Designing a minibinder against replication restart protein PriB

The site on PriB poses a mixed chemical problem: its strands and loops set arginines, lysines and a glutamate beside small nonpolar side chains, so a binder must accommodate both charged and oily surface. Every structure and every effect on binding here is a computational call, drawn from a model's assessment of the interface rather than from measurement.

Target sequence: MNTLELSARVLECGAMRHTPAGLPALELLLVHESEVVEAGHPRRVELTISAVALGDLALLLADTPLGTEMQVQGFLAPARKDSVKVKLHLQQARRIAGSMGRDPLVG

Starting binder, 85 residues: DFYALGGKYFKNEAEFRAALDILERAVDRLEKISEEDREWLYLDLDVMRGRIPLLPSGGVSLDELNSMIQKTYEAARAFIEAENQ

Computed backbone of the complex, before any changes:
Amino acid sequence: MNTLELSARVLECGAMRHTPAGLPALELLLVHESEVVEAGHPRRVELTISAVALGDLALLLADTPLGTEMQVQGFLAPARKDSVKVKLHLQQARRIAGSMGRDPLVG
Amino acid sequence: DFYALGGKYFKNEAEFRAALDILERAVDRLEKISEEDREWLYLDLDVMRGRIPLLPSGGVSLDELNSMIQKTYEAARAFIEAENQ
């Protein structure tokens, strides 16, 4: 299994492009912050990760405002064949509501 | 052997892998291409490599992979010819 789920906000969003083969592609830089328990003790985690969206997801995420908070799901793959550096290949992304569980104001 | 890729129709995993190896070596050797343009060519190559194992199961179309490799080949060829001028 190679599945990563992450809450993150968009730090950078590249221009949507088509690869030479015509595949829509979008590069993102995502930042994640959380507090986790490790060996019985809380610690903070700050993580910046390179992400890529291909195909329809690239089109949907194009022009995402910086600072947008998202829940993402995808898989890790090498940034290039045989590289130890990785990118997160996005399979799903959805915007996180500002307050968890809060309904929009009704006029 | 790079130019022999043009217009060829590849029929199985072994033929695709051999073609992608030739194409990758050509992209590796480009000296005047921008880092960004090279990375987009590499993305195409990596996507195709990931799809090739699905050919026997029918999880990917032969026609679509052949179309993709020819478009990537034409782009790489254009960079090669521009660099040699």
């Amino acid at each position: 299994m190679n599945t990563l789920e992450l809450s993150a906000r968009v730090l950078e969003c590249g221009a949507m492009r088509h690869t030479p083969a015509g595949l829509p592609a979008l590069e993102l830089l995502l930042v994640h912050e959380s507090e986790v328990v490790e060996a019985g003790h809380p610690r903070r985690v700050e993580l910046t990760i390179s992400a890529v969206a291909l195909g329809d997801l690239a089109l949907l995420l194009a022009d995402t405002p910086l600072g947008t908070e998202m829940q993402v799901q995808g898989f890790l793959a090498p940034a290039r064949k045989d590289s130890v550096k990785v990118k997160l290949h996005l399979q799903q992304a959805r915007r996180i509501a500002g307050s968890m569980g809060r309904d929009p104001l009704v006029g | 052997d790079f130019y022999a890729l043009g217009g060829k129709y590849f029929k199985n995993e072994a033929e695709f892998r051999a073609a992608l190896d030739i194409l990758e070596r050509a992209v590796d050797r480009l000296e005047k291409i921008s880092e960004e343009d090279r990375e987009w060519l590499y993305l195409d190559l990596d996507v195709m490599r990931g799809r090739i194992p699905l050919l026997p199961s029918g999880g990917v179309s032969l026609d679509e992979l052949n179309s993709m490799i020819q478009k990537t080949y034409e782009a790489a060829r254009a960079f090669i010819e521009a660099e040699n001028q």

The binder meets the target mainly through its second helix, flanked by the first and third. Each design edits the parent sequence, meaning the best binder so far, and is compared with it. Edits carry forward only where stated.

1. Y42E replaces a helix 2 tyrosine lying against target Arg80, and P56A a proline with no lasting target contact. Is the pair predicted to enhance, reduce or preserve affinity? Enhance it, and both edits enter the parent sequence. Glu42 forms a salt bridge with target Arg80 and a hydrogen bond to the target's Lys81 backbone, while nearby salt bridges rearrange. An acid plausibly suits this basic loop, though neither edit is tested alone.

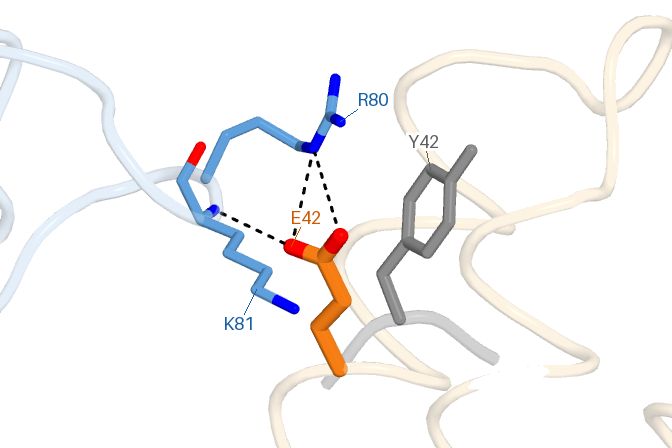
Y42E beside target Arg80 and Lys81, with the old side chain gray, the new one orange and target residues blue. Dashes in these pictures mark polar contacts in a single prediction; the text follows the consensus of the predictions, so the two can differ.

2. D44Y replaces a helix 2 aspartate that hydrogen-bonds to target Thr19 and the target's Ala21 backbone. Is predicted binding weaker or stronger? Much weaker. The model finds no reliable binding arrangement, probably because a bulky ring cannot reproduce the small carboxylate's close hydrogen bonds.

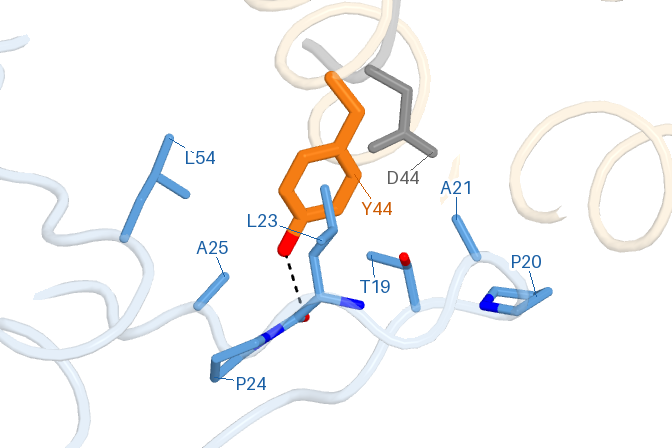
D44Y among target Thr19, Pro20, Ala21, Leu23 and neighbors.

3. E36T, E42Q and D44L replace helix 2 acids that engage target Arg17, Arg80/Lys81 and Thr19/Ala21, respectively. Should I expect binding to stay intact or change? Expect a large change for the worse. No convincing complex emerges. Leucine cannot make the hydrogen bonds of Asp44, which may suffice as an explanation, but two other charges also disappear.

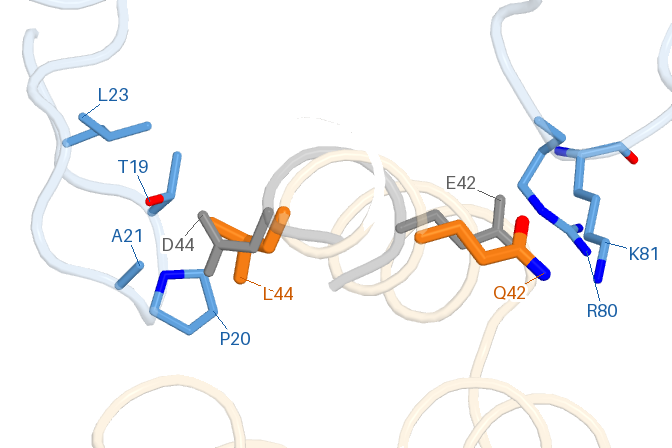
D44L and E42Q overlaid on the parent's pose, near target Thr19, Ala21, Arg80 and Lys81.

4. D1S changes the binder's first residue, which has no persistent target contact. True or false: the edit is predicted to favor binding. True, by a wide margin, and it joins the parent sequence. Ser1 also stays clear of the target. Binder Trp40 now reaches target Val52, but such small shifts do not explain so large a gain.

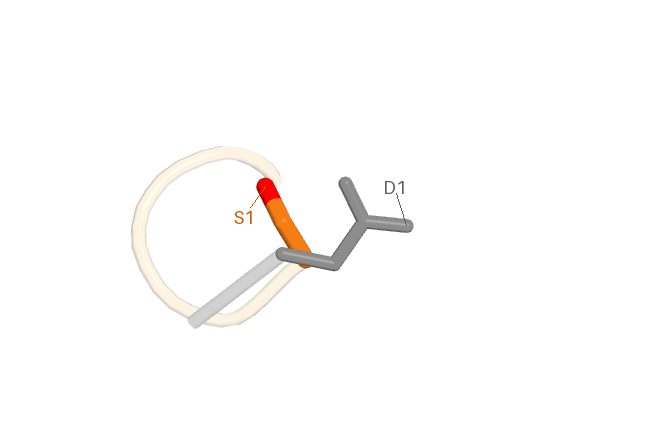
D1S, with no target residue close enough to draw.

5. L41F, E42F and R51K alter helix 2, where Leu41 rests on target Pro20, Glu42 binds target Arg80 and Lys81, and Arg51 grazes target Leu23. Are they likely to strengthen binding? No, they probably weaken it greatly. Both phenylalanines touch the target, but Phe42 offers no salt bridge or hydrogen bond, and Lys51 loses touch. The missing acid is one plausible cause.

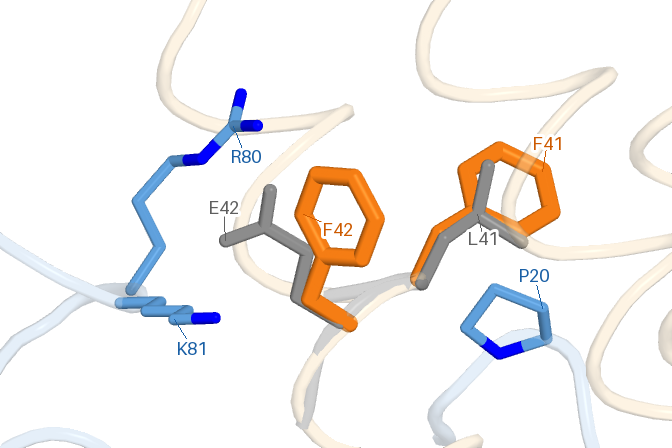
E42F and L41F near target Pro20, Arg80 and Lys81.

6. R29S shortens a helix 1 residue that makes no regular target contact. Would you class its predicted effect as affinity-enhancing, affinity-reducing or neutral? Affinity-reducing. Ser29 makes no contact either, and binder Met68 slips off target Leu23. The contacts offer no clear cause.

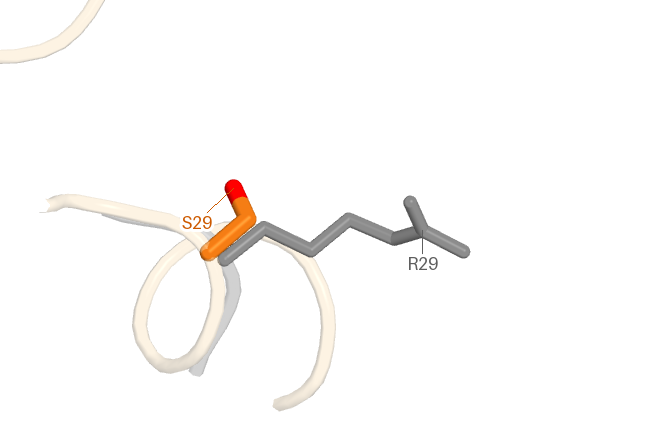
R29S, with no target residue within drawing range.

7. L41F, R51H and K71R change residues that meet target Pro20, brush target Leu23 and, from helix 3, lean on target Ala21. Weaker or stronger in the model? Far weaker. Phe41 and Arg71 keep their predecessors' partners, and His51 loses only a marginal contact, leaving the drop unexplained. Like design 5, this one alters positions 41 and 51, so either could matter.

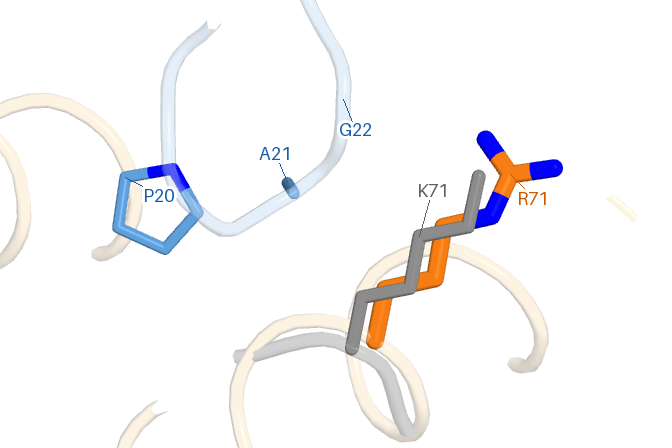
K71R beside target Pro20, Ala21 and Gly22.

8. R25E and E83Q change residues off the interface, while T72F replaces a helix 3 threonine that just skims target Pro20 and Ala21. Should I expect binding to hold steady or shift? It shifts for the better in the prediction, and the parent sequence takes all three edits. Phe72 settles against target Ala21, and binder Leu43 gains target His89. Glu25 and Gln83 make no contact. The ring may cover nonpolar surface that threonine leaves open.

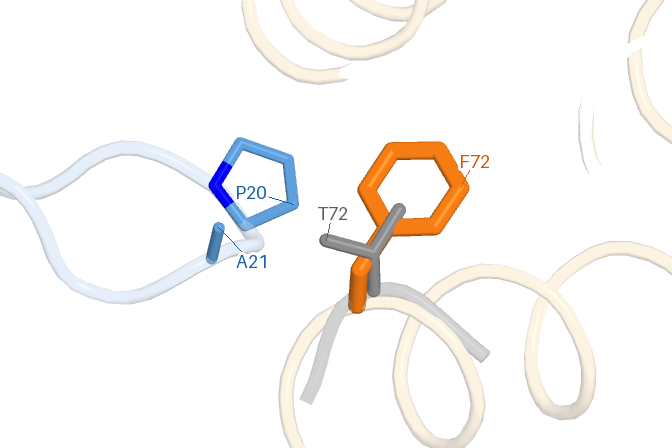
T72F next to target Pro20 and Ala21.

9. E42D shortens the acid bound to target Arg80 and Lys81, F72H replaces the ring against target Ala21, and A78E changes a noncontacting helix 3 residue. True or false: the model favors this combination. False; it strongly disfavors binding and yields no dependable pose. Shorter reach at 42, a more polar ring at 72 or the added charge could each contribute.

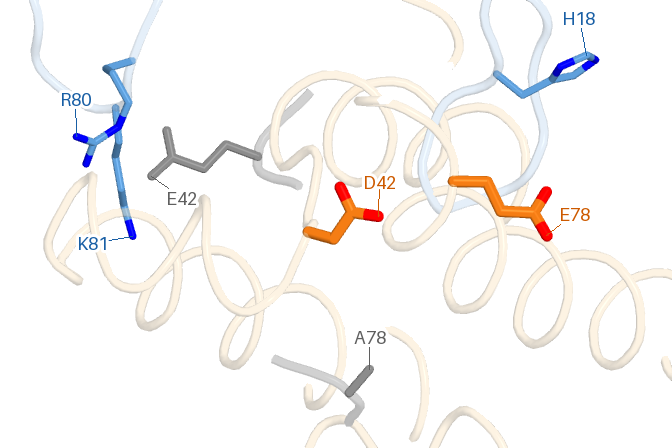
E42D and A78E superimposed on the parent's pose, near target His18, Arg80 and Lys81.

10. E39W replaces a helix 2 acid that pairs with target Lys87 and touches target Ala79 and Arg80. W40M replaces a ring spanning target Arg17, Thr19, Pro20, Ala25, Glu27 and Val52. Is stronger binding likely? No, weaker binding is predicted. Trp39 picks up target Glu27 and Val52 but forfeits the salt bridge, while Met40 retains only target Arg17, Thr19 and Pro20. The new ring apparently fails to make up for these losses.

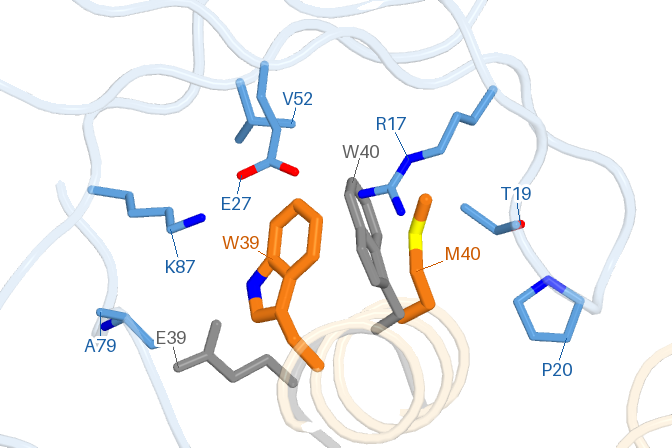
W40M and E39W among target Arg17, Thr19, Pro20, Glu27, Val52, Ala79 and Lys87.

11. E24L replaces a helix 1 glutamate paired with target Lys81. Does computed affinity rise, fall or stay level? It falls. Leu24 hardly reaches the lysine and has no charge to offer it, so the lost salt bridge is the likely reason.

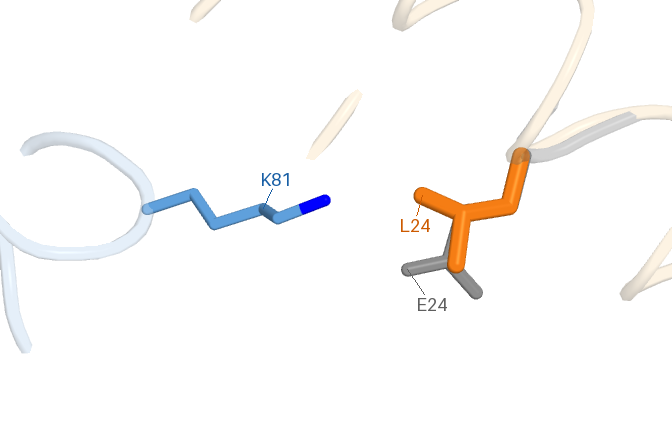
E24L beside target Lys81.

12. E24D shortens that partner of target Lys81, W40Y replaces the broad ring on the target's strands, and E42M replaces the acid at target Arg80. Weaker or stronger? Predicted binding is much weaker. Asp24 loses the salt bridge despite keeping its charge, and Met42 disengages. Tyr40 hydrogen-bonds to target Glu27 but gives up target Pro20 and Val52. Reach, coverage and charge may all contribute.

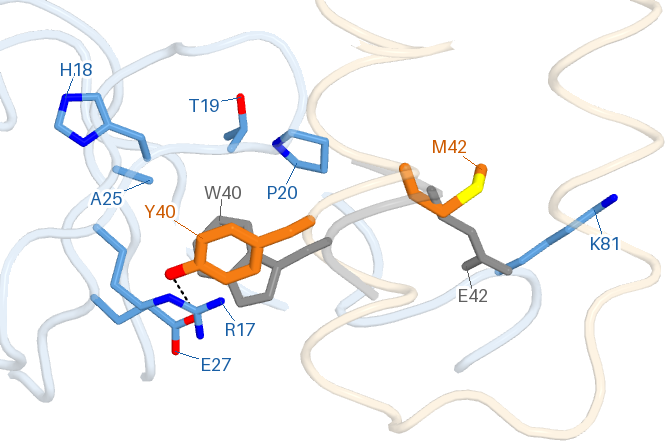
W40Y and E42M near target Arg17, Thr19, Pro20, Ala25, Glu27 and Lys81.

13. E24Q, E39K and E42R replace the acids paired with target Lys81, Lys87 and Arg80, respectively. Should I expect binding to be unaffected, or to change? Expect it to worsen sharply. Gln24 and Arg42 lose contact. Lys39 pairs with target Glu27 but sits near the like charge of target Lys87. Adding positive charge probably clashes with this basic surface.

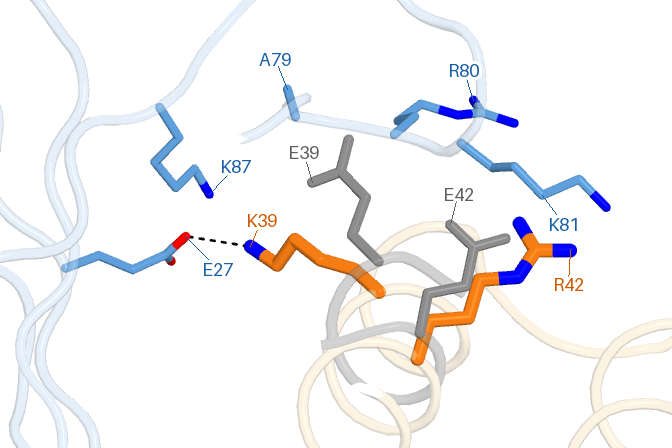
E39K and E42R near target Glu27, Ala79, Arg80, Lys81 and Lys87.

14. E42Y and A56P undo design 1, at the acid engaging target Arg80 and Lys81 and at a noncontacting alanine, while K71N replaces a lysine against target Ala21. True or false: these edits should favor binding. False; they are predicted to disfavor it heavily. Tyr42 hydrogen-bonds to target Arg80 and Asn71 to the target's Ala21 backbone, but binder positions 35 and 42 lose their salt bridges. Neutral bonds may be poor substitutes, and proline may also strain helix 2.

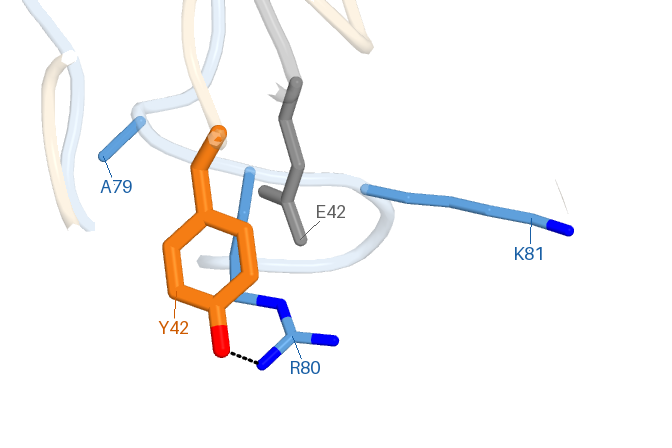
E42Y beside target Ala79, Arg80 and Lys81.

15. E35V replaces another helix 2 acid paired with target Arg80, and L41K the leucine on target Pro20. Is this likely to tighten binding? No, it probably weakens it severely, and the model cannot place the binder with confidence. Either removing an ion pair or setting a charge against proline could be responsible.

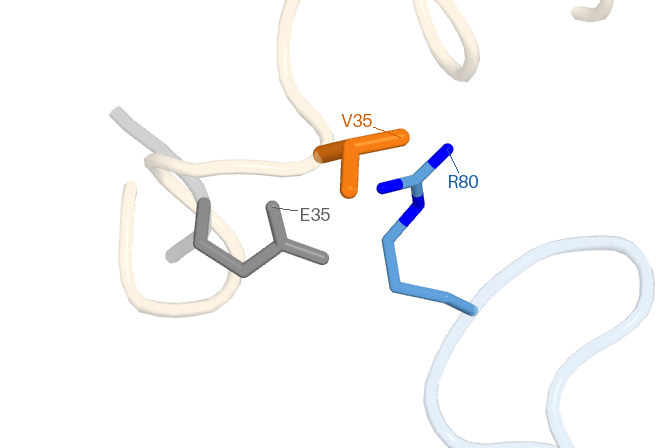
E35V mapped onto the parent's pose, beside target Arg80.

16. E24W replaces the acid at target Lys81, and R38Q a helix 2 arginine lying against the like-charged target Arg80. How would you categorize the predicted effect on affinity? Affinity-reducing. Trp24 lies along the lysine, and Gln38 keeps its contact without the repulsion. As in design 11, the lost salt bridge is a likely cost, and it could mask any benefit from Gln38.

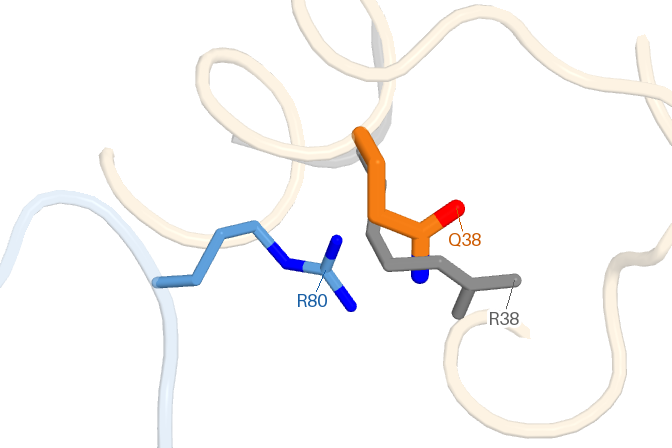
R38Q beside target Arg80.

17. F72T returns the ring against target Ala21 to threonine. Is modelled binding weaker or stronger? Far weaker. Thr72 scarcely meets the alanine, and binder Trp40 and Leu43 lose target Val52 and His89. This lone edit supports Phe72 as a source of the gain in design 8, perhaps because it seats the wider interface.

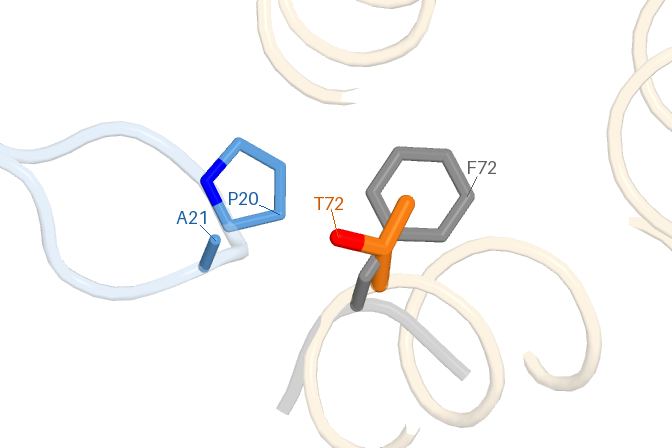
F72T next to target Pro20 and Ala21.

18. E24D shortens the partner of target Lys81, D44N neutralizes the acid bonded to target Thr19 and Ala21, and M68F replaces a helix 3 methionine touching target Ala21. Should I expect binding to stay as it is, or change? Expect a steep decline, with no trustworthy pose. Asparagine keeps the size of aspartate but swaps an acceptor for a donor, which may spoil its hydrogen bonds. The other edits could share the blame.

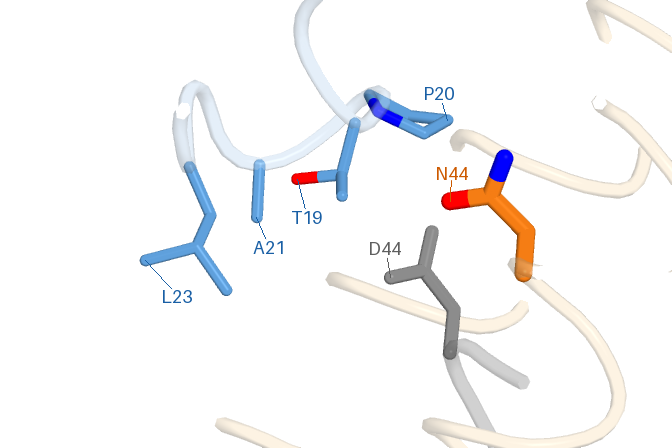
D44N among target Thr19, Pro20, Ala21 and Leu23.

The best binder overall is design 8, predicted to bind far better than the start, with a confidently modelled interface. It carries D1S, R25E, Y42E, P56A, T72F and E83Q.

Final sequence: SFYALGGKYFKNEAEFRAALDILEEAVDRLEKISEEDREWLELDLDVMRGRIPLLASGGVSLDELNSMIQKFYEAARAFIEAQNQ

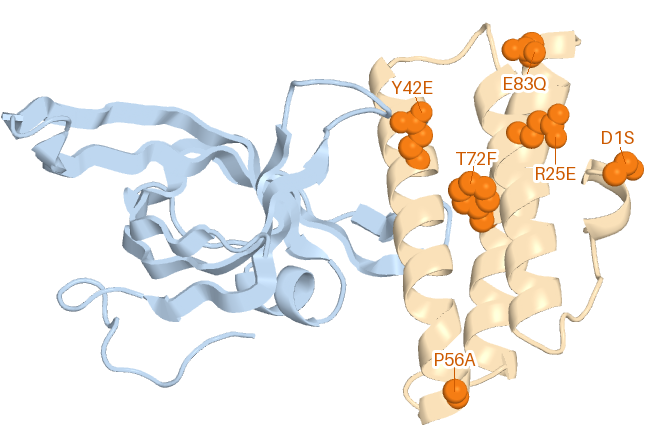
The final complex, with the target pale blue, the binder pale orange and side chains that differ from the start as orange spheres.

The predictions favor acids facing the target's basic residues: binder Glu24 and Asp28 at Lys81, Glu35 and Glu42 at Arg80, and Glu39 at Lys87. Length seems to matter too, since aspartate at 24 loses the salt bridge. Around target Thr19, Pro20 and Ala21, they favor binder Asp44 for hydrogen bonding, with Phe72 and Leu41 providing nonpolar cover. Binder Trp40 supplies a broad ring across the target's strands.

Single edits support Glu24, Asp44 and Phe72 most directly, whereas the evidence for positions 35 and 39 to 42 comes from combinations. The predictions argue against removing or reversing the acids at the basic loop, putting bulk at 44, or shrinking the rings at 40 and 72. Residues off the interface also deserve testing, since positions 1 and 29 shift predicted binding without any steady contact with PriB.